A minibinder against a Salinisphaera thioredoxin family protein

The surface this binder covers is made of helix and loop, with a tryptophan, a proline and a phenylalanine lying among charged and polar side chains. It belongs to a thioredoxin family protein from an unclassified Salinisphaera. The binder, 89 residues long, meets it with its first helix, its third helix and the loop that follows the first.

Target sequence: MIGTTRLTPQALEQRLADGGRPLLVTFIKPDCPWCERQIPQLEELAAQWGDRVDIALVDLADDPSLVQTHELRGAPTLMLFQDGQRLGVKNGFQRRQQLDAFLQHHAGDAA

Starting binder: GEKEKYKKLIRALLKLYKEAGEGPKPSNDKEPSEEEKKIIKKLGITEDEFEDAKFLIRWVLRKKGYSYSEIKKLGKELMPDFLKELKKQ

A model of the two together, with the target as the first chain:
């Protein structure tokens, strides 16, 4: 399915272990206005990039230990993974153009 | 009192706005009203800054339990003061 996908922490762990296409994960939390604002930007991003990059949301309320695991400084936090490796991190709300630049830099033709 | 509640709202909005992280890029949300255009021009802010502020005000008021009509009224009252304080930052 093209678009953003909500992953459980267990599904995220499995997806990172499986590798494959680049994965853009956005870590979100409850009561987070910038998380709510981020989601429409990710949906727009998925319309353009969804055939080349998997785009997912992971809610920290589902497993707060992810903060330590991924050394998160806050929410939203966006991380780009490829074959289990973290390619880059963006802390805080990112607009569509910043997201395009981030993906182009790390995963331009990685379909 | 009411004056102190108002100041607390502005401080909460400033704190949340700063949590946005790196600077935002342009949005394509709804066009501002004529009153909103005057505020944008007068304060010398970007349309994106205005839309972000509008989003945060509405979000905070919704979380505090204000009705839709109250959010519209109070949002218009809070906006100029919030933006003025943002400009000082």
């Amino acid at each position: 399915m093209i678009g953003t996908t909500r992953l459980t922490p267990q599904a995220l762990e499995q997806r990172l272990a499986d590798g494959g296409r680049p994965l853009l994960v956005t870590f979100i939390k409850p009561d987070c206005p910038w998380c709510e604002r981020q989601i429409p930007q990710l949906e727009e991003l998925a319309a353009q990039w969804g055939d080349r990059v998997d785009i997912a949301l992971v809610d920290l309320a589902d497993d707060p230990s992810l903060v330590q695991t991924h050394e998160l400084r806050g929410a939203p936090t966006l991380m780009l993974f490829q074959d289990g490796q973290r390619l880059g991190v963006k802390n805080g709300f990112q607009r569509r153009q910043q997201l395009d630049a981030f993906l182009q830099h790390h995963a331009g033709d990685a379909a | 009192g009411e004056k102190e509640k108002y100041k607390k709202l502005i401080r909460a909005l400033l704190k949340l706005y700063k949590e946005a992280g790196e600077g935002p890029k342009p949005s394509n949300d709804k066009e501002p009203s004529e009153e909103e255009k005057k505020i944008i021009k007068k304060l010398g802010i970007t349309e994106d800054e205005f839309e972000d502020a509008k989003f945060l005000i509405r979000w905070v008021l919704r979380k505090k339990g204000y009705s839709y009509s109250e959010i519209k009224k109070l949002g218009k009252e809070l906006m100029p003061d919030f933006l003025k304080e943002l400009k000082k930052q």

Every structure and every change in binding here comes from computation, not from experiment. Each mutant carries one or more replacements in the binder and is compared with the template, the best design up to that point.

The binder's Arg62, on helix 3, forms a salt bridge with the target's Glu36. True or false: glutamate in place of Arg62 would boost affinity.

Prediction: False; affinity stays level, and the template is unchanged. Glu62 has no steady contact with the target. Reversing the charge costs so little that this salt bridge seems dispensable.

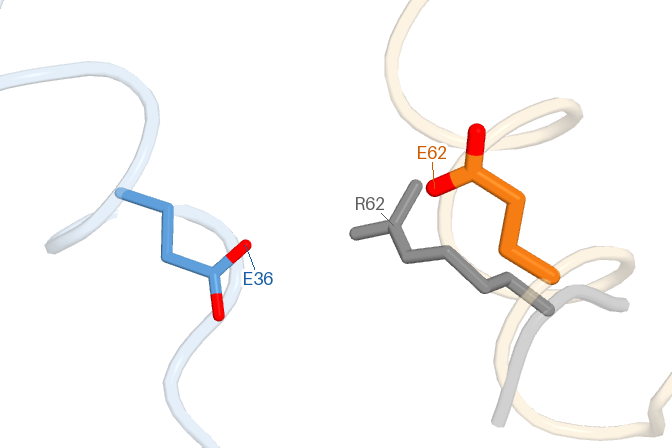
Glutamate in place of Arg62 near the target's Glu36, with the old side chain gray, the new one orange and the target's residues blue. The close-ups each come from a single predicted structure, whose polar contacts are dashed; some don't hold up in repeat predictions, and the text doesn't count them.

Glu51, on the same helix, only grazes the target's Arg37. Tyrosine in place of Glu51 would impair recognition of the target. True?

Prediction: True, recognition is impaired, and the mutant is set aside. It has no reliably modelled position on the target. A bulky, neutral ring may suit the neighborhood of an arginine less well than an acid does.

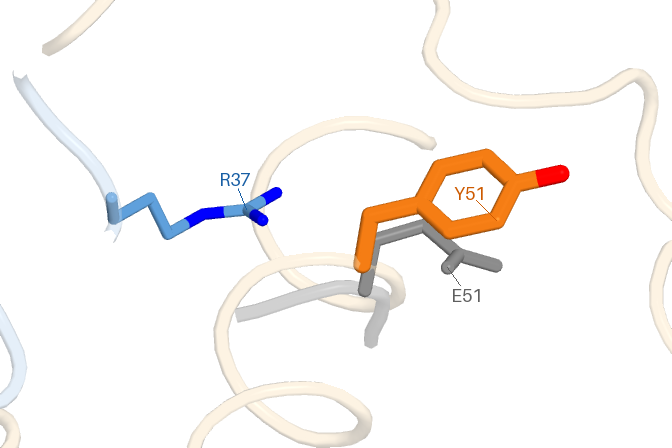
Tyrosine in place of Glu51, with the target's Arg37.

Glu19, on helix 1, brushes the target's Trp34, while Ser27, in the loop, rests against the target's Arg95. Is a mutant with tyrosine in place of Glu19 and glutamate in place of Ser27 a stronger binder than the template?

Prediction: No, weaker. How it sits on the target is uncertain, so contacts cannot explain the loss or assign it to either replacement. Both are dropped.

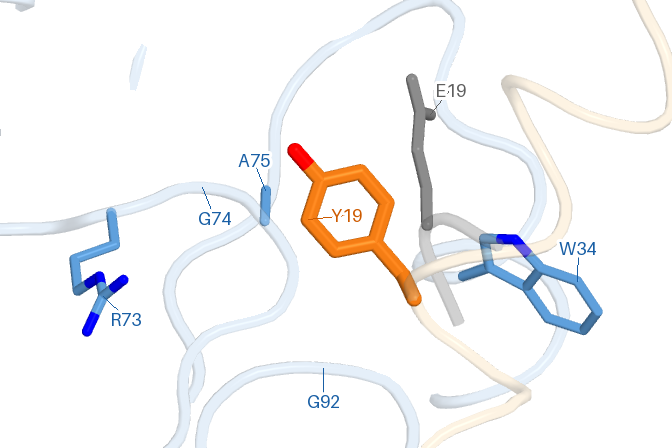
Tyrosine in place of Glu19, with the target's Trp34, Arg73, Gly74, Ala75 and Gly92.

On helix 1, Tyr6 has no steady target contact, while Ala20 lies against the target's Trp34 and shares a backbone hydrogen bond with its Phe93. Trp59, on helix 3, covers the target's Asp31, Pro33 and Glu36, hydrogen bonding to the last. Is phenylalanine in place of Tyr6, asparagine in place of Ala20 and tyrosine in place of Trp59 an upgrade for binding?

Prediction: No, it's a downgrade, with no dependable model of the complex. Disturbing either interface residue could be responsible. The template stays.

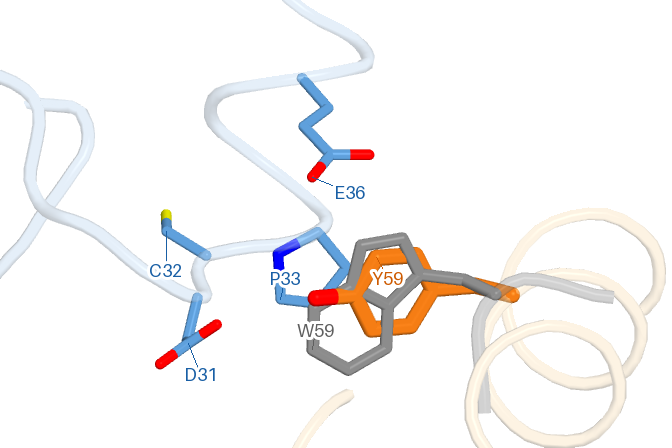
Tyrosine in place of Trp59, with the target's Asp31, Cys32, Pro33 and Glu36.

Ala20 offers just a methyl group to the target's Trp34, alongside its backbone bond to the target's Phe93. True or false: arginine in place of Ala20 would raise affinity.

Prediction: True, affinity goes up, and this mutant becomes the template. Arg20 keeps the backbone bond and lies against both aromatic residues. The binder's Tyr17 and Phe55 also gain contact with the target's Trp34, though Leu16 leaves the target's Pro33 and Lys25 loses a backbone bond to its Arg95. Better coverage of the rings probably outweighs the new positive charge near Arg95.

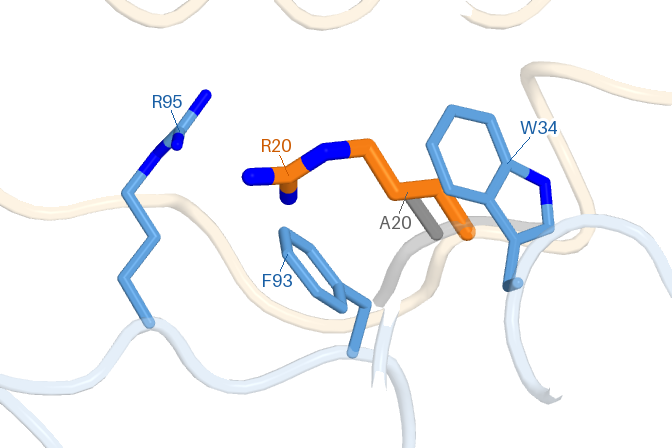
Arginine in place of Ala20, with the target's Trp34, Phe93 and Arg95.

Tyr17, on helix 1, now leans on the target's Trp34, and Glu19 skims its Trp34 and Ala75. Histidine in place of Tyr17 with glycine in place of Glu19 would impair recognition. True?

Prediction: True, recognition suffers, and neither is kept. Both positions retain their contacts, and the binder's Leu16 regains the target's Pro33, so the contacts give no explanation. A smaller ring or glycine's tendency to loosen helices might contribute.

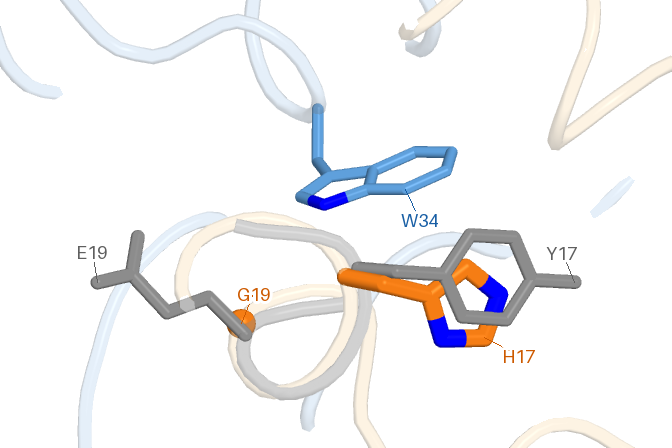
Histidine in place of Tyr17 and glycine in place of Glu19, with the target's Trp34.

The loop's Lys25 rests on the target's Gln98. Is the mutant with serine in place of Lys25 a stronger binder?

Prediction: No, equivalent, so the template holds. Ser25 keeps the contact and adds a hydrogen bond to Gln98. Such a bond may earn little when water can satisfy the same groups.

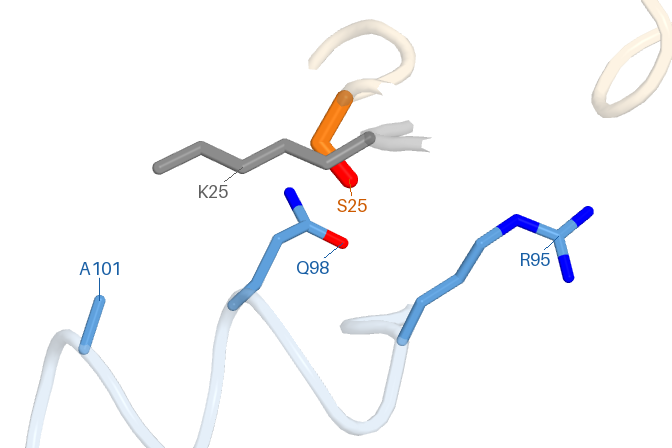
Serine in place of Lys25, with the target's Arg95, Gln98 and Ala101.

Glu19 makes glancing contact with the target's Trp34 and Ala75, as the loop's Gly23 does with its Gln98. Is tryptophan in place of Glu19 with serine in place of Gly23 an upgrade?

Prediction: No, it's a downgrade and goes no further. Trp19 spreads over the target's Arg73, Gly74, Asn91 and Gly92, while Ser23 still only grazes Gln98. The binder's Leu16 gains the target's Pro33, and its Glu22 a backbone bond to Gln98, but Arg20 comes off the target's Phe93. That loss may outweigh the added surface.

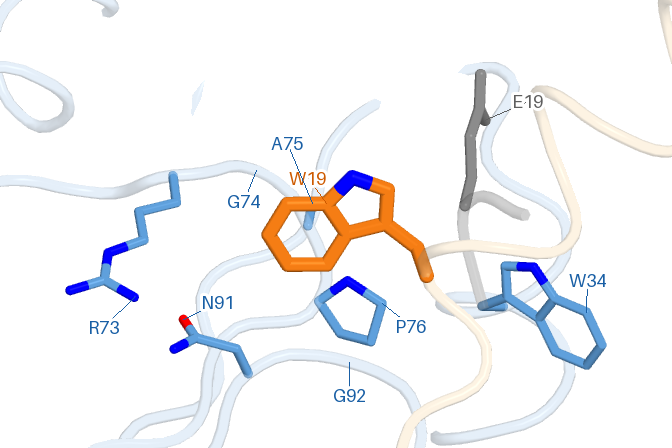
Tryptophan in place of Glu19, with target residues including Trp34, Arg73, Gly74, Asn91 and Gly92.

Arg20 lies on the target's Trp34 and Phe93. Ser27 just reaches the target's Arg95, and Glu51 its Arg37 and Arg95. True or false: methionine in place of Arg20, glutamate in place of Ser27 and glutamine in place of Glu51 would boost affinity.

Prediction: False; affinity drops sharply, and all are discarded. Met20 preserves the aromatic contacts and backbone bond, Glu27 meets the target's Gln97, Gln51 grazes only Arg37, and Leu16 regains the target's Pro33. Little here explains so large a fall, though removing an acid near the target's arginines is one candidate.

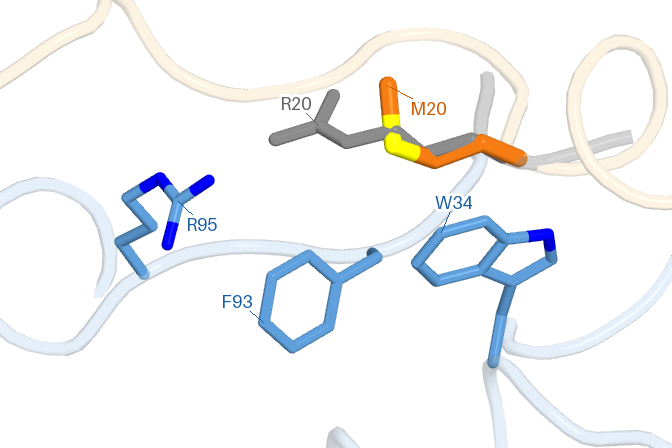
Methionine in place of Arg20, with the target's Trp34, Phe93 and Arg95.

Gly23 brushes the target's Gln98, and Glu51 its Arg37 and Arg95. The binder's own Glu36, on helix 2, has no steady target contact. Asparagine in place of Gly23, aspartate in place of Glu36 and aspartate in place of Glu51 would impair recognition. True?

Prediction: Not true; recognition improves, and all three enter the template. Asp51 forms salt bridges with both arginines, whereas Asn23 only skims Arg95 and Asp36 stays clear of the target. The shorter acid at position 51 may place its charge better, but it is not tested alone.

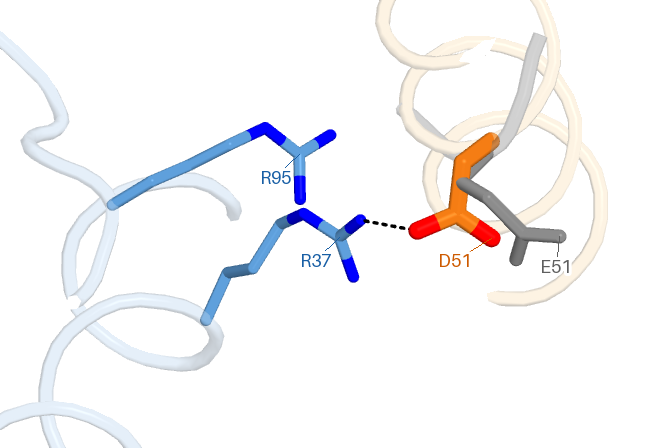
Aspartate in place of Glu51, with the target's Arg37 and Arg95.

Next along helix 3, Asp52 touches the target's Trp34 and forms salt bridges with its Arg37 and Arg95. Is the mutant with glutamate in place of Asp52 a stronger binder?

Prediction: No, far weaker, and aspartate stays. Glu52 holds on to Trp34 and Arg95 but loses the bridge to Arg37. The charge is the same, so the extra methylene probably carries the carboxylate out of position.

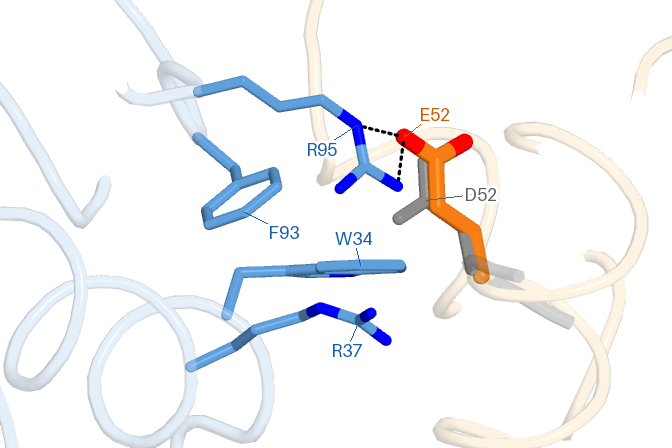
Glutamate in place of Asp52, with the target's Trp34, Arg37, Phe93 and Arg95.

The loop's Pro26 scarcely reaches the target's Gln97. Is alanine in place of Pro26 an upgrade?

Prediction: No, it's a sideways move and is not adopted. Ala26 makes the same faint contact, suggesting that proline's rigidity matters little here.

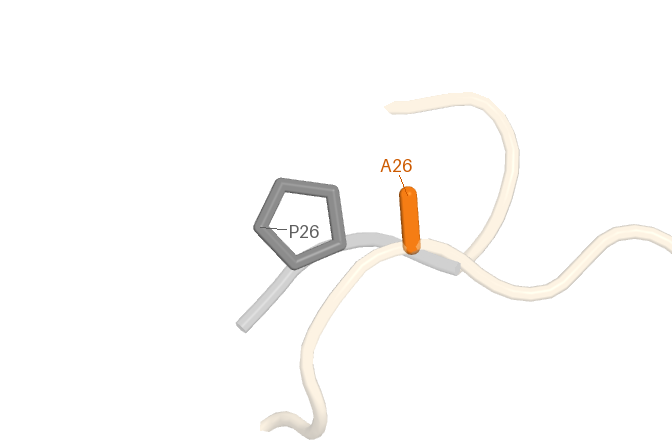
Alanine in place of Pro26, with no target residue close enough to draw.

Arg62 still pairs with the target's Glu36. True or false: lysine in place of Arg62 would increase affinity.

Prediction: False; affinity holds level, and arginine remains. Lys62 keeps the charge but makes no lasting contact. As with glutamate here, losing the bridge appears harmless.

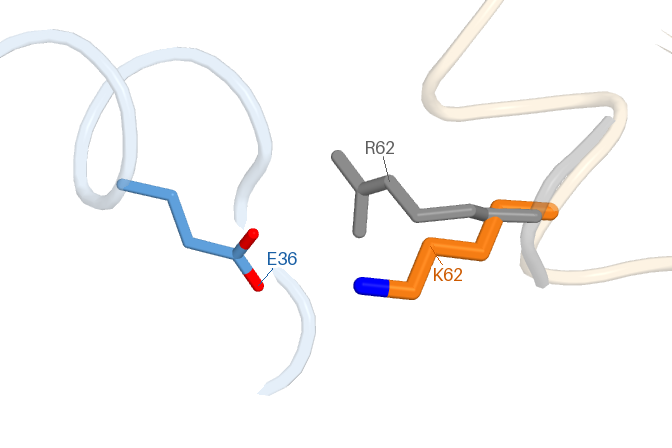
Lysine in place of Arg62, with the target's Glu36.

Phe55, on helix 3, nestles against the target's Pro33, Trp34 and Arg37. Asparagine in place of Phe55 would impair recognition. True?

Prediction: True, recognition is severely impaired, and the mutant is rejected. It has no reliable placement on the target. A small polar amide probably cannot replace the broad nonpolar face of the ring.

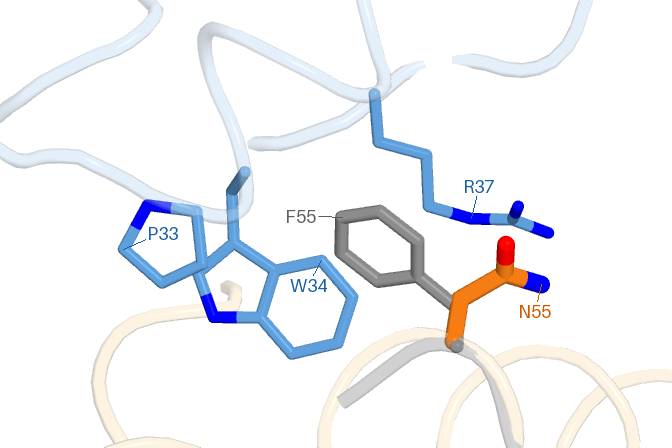
Asparagine in place of Phe55, with the target's Pro33, Trp34 and Arg37.

In this template, neither Glu2 on helix 1 nor Lys25 in the loop steadily touches the target. Is a mutant with serine in place of Glu2 and serine in place of Lys25 a stronger binder?

Prediction: No, equivalent, and the template stands. Neither serine makes a steady contact, which fits the lack of change.

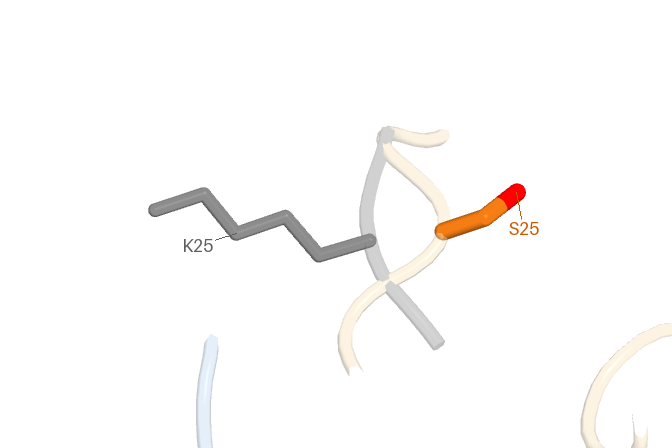
Serine in place of Lys25, with no target residue near enough to show.

Asp48, on helix 3, meets the target's Arg95 through packing, a backbone hydrogen bond and a salt bridge, while Lys25 has no steady partner. Is serine in place of Lys25 with serine in place of Asp48 an upgrade?

Prediction: Yes, it's an upgrade, and both join the template. Ser48 gives up the salt bridge but keeps the other interactions. Ser25 settles on the target's Gln98, and the binder's Asn28 gains a hydrogen bond to Arg95. Since Ser25 made no difference earlier, Ser48 or the pairing is the likely cause. With Asp51 and Asp52 already engaging Arg95, another acid may be surplus.

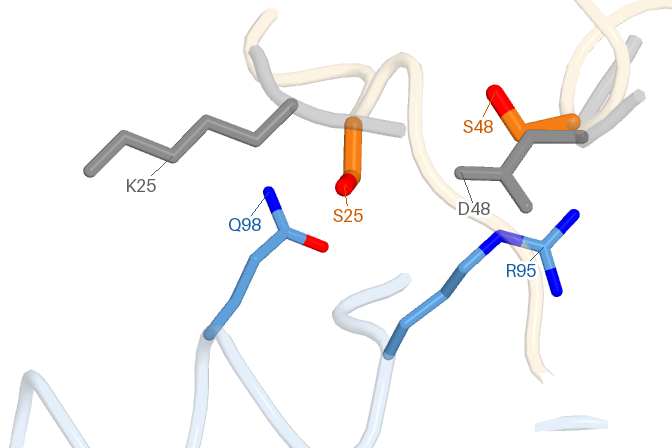
Serine in place of Asp48 and of Lys25, with the target's Arg95 and Gln98.

The loop's Pro24 grazes the target's Gln98, and Phe55 sits against its Pro33, Trp34 and Arg37. True or false: valine in place of Pro24 with leucine in place of Phe55 would boost affinity.

Prediction: False; affinity falls steeply, no trustworthy arrangement emerges, and both are dropped. Together with the asparagine result, this hints that position 55 needs a ring as well as nonpolar character, though Val24 may share the blame.

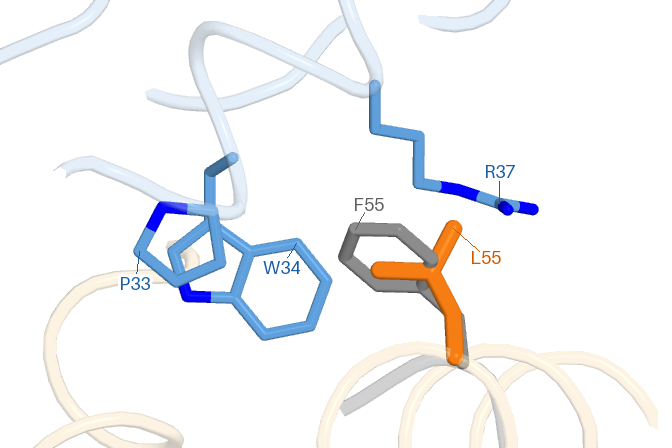
Leucine in place of Phe55, with the target's Pro33, Trp34 and Arg37.

Arg20 covers the target's Trp34 and Phe93, bonds to the backbone of Phe93, and sits near the like charge of the target's Arg95. Glutamate in place of Arg20 would impair recognition. True?

Prediction: True, recognition is greatly impaired, so arginine stays. Glu20 touches only Trp34, losing both the packing and the backbone bond with Phe93, and the binder's Asn28 loses its bond to Arg95. Fitting the aromatic surface apparently matters more than complementing the nearby charge.

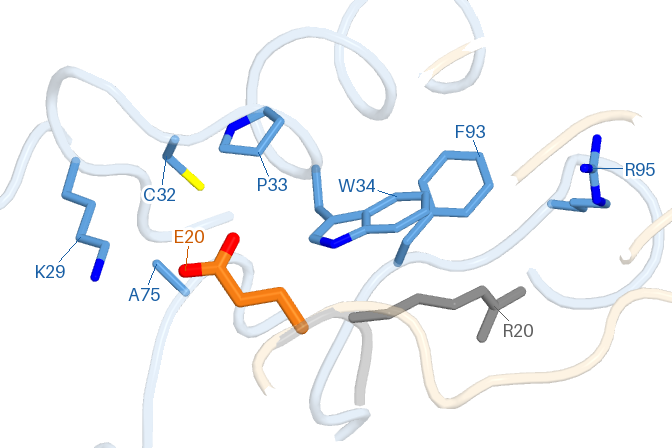
Glutamate in place of Arg20, with target residues including Trp34, Phe93 and Arg95.

The loop's Asn28 hydrogen bonds to the target's Arg95, while Leu9 on helix 1 and Phe50 on helix 3 have no steady target contact. Is a mutant with isoleucine in place of Leu9, valine in place of Asn28 and leucine in place of Phe50 a stronger binder?

Prediction: No, equivalent, and none is retained. Ile9 and Leu50 stay off the target, and Val28 trades the hydrogen bond for packing on Arg95. The binder's Ser48 adds a hydrogen bond to that arginine and Asp51 packs against it, while Trp59 leaves the target's Asp31. These shifts may simply cancel.

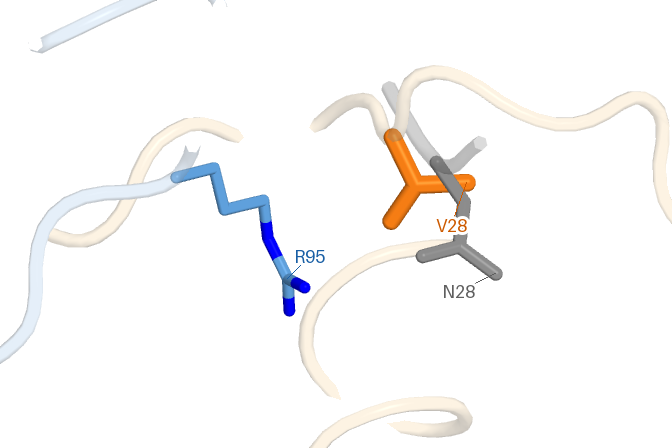
Valine in place of Asn28, with the target's Arg95.

The best design overall carries Arg20, Asn23, Ser25, Asp36, Ser48 and Asp51. It is predicted to bind far better than the starting binder, and its interface is modelled with confidence.

Final binder: GEKEKYKKLIRALLKLYKERGENPSPSNDKEPSEEDKKIIKKLGITESEFDDAKFLIRWVLRKKGYSYSEIKKLGKELMPDFLKELKKQ

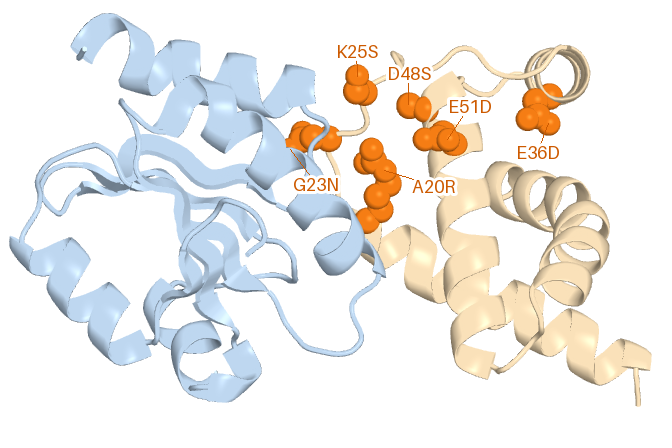
The final complex, with the target pale blue, the binder pale orange and side chains that differ from the start as orange spheres.

Against this target, the predictions favor a close cover for its Pro33, Trp34 and Phe93. The binder supplies this with an aromatic ring at Phe55 and a long side chain at Arg20, whose backbone also bonds to Phe93. Leu16, Tyr17, Leu56 and Trp59 complete the cover, though their individual contributions are untested.

For the target's Arg37 and Arg95, the predictions favor short acids on the binder: aspartate at 52 and probably at 51, with serine at 48 accompanied by Ser25. They argue against lengthening Asp52, or putting tyrosine at 51, asparagine at 55 or glutamate at 20. Every mutant altering Glu19 also fares worse, though always with another replacement present. Binder positions 26 and 62 appear tolerant, and an extra peripheral hydrogen bond or salt bridge does not by itself promise better predicted binding.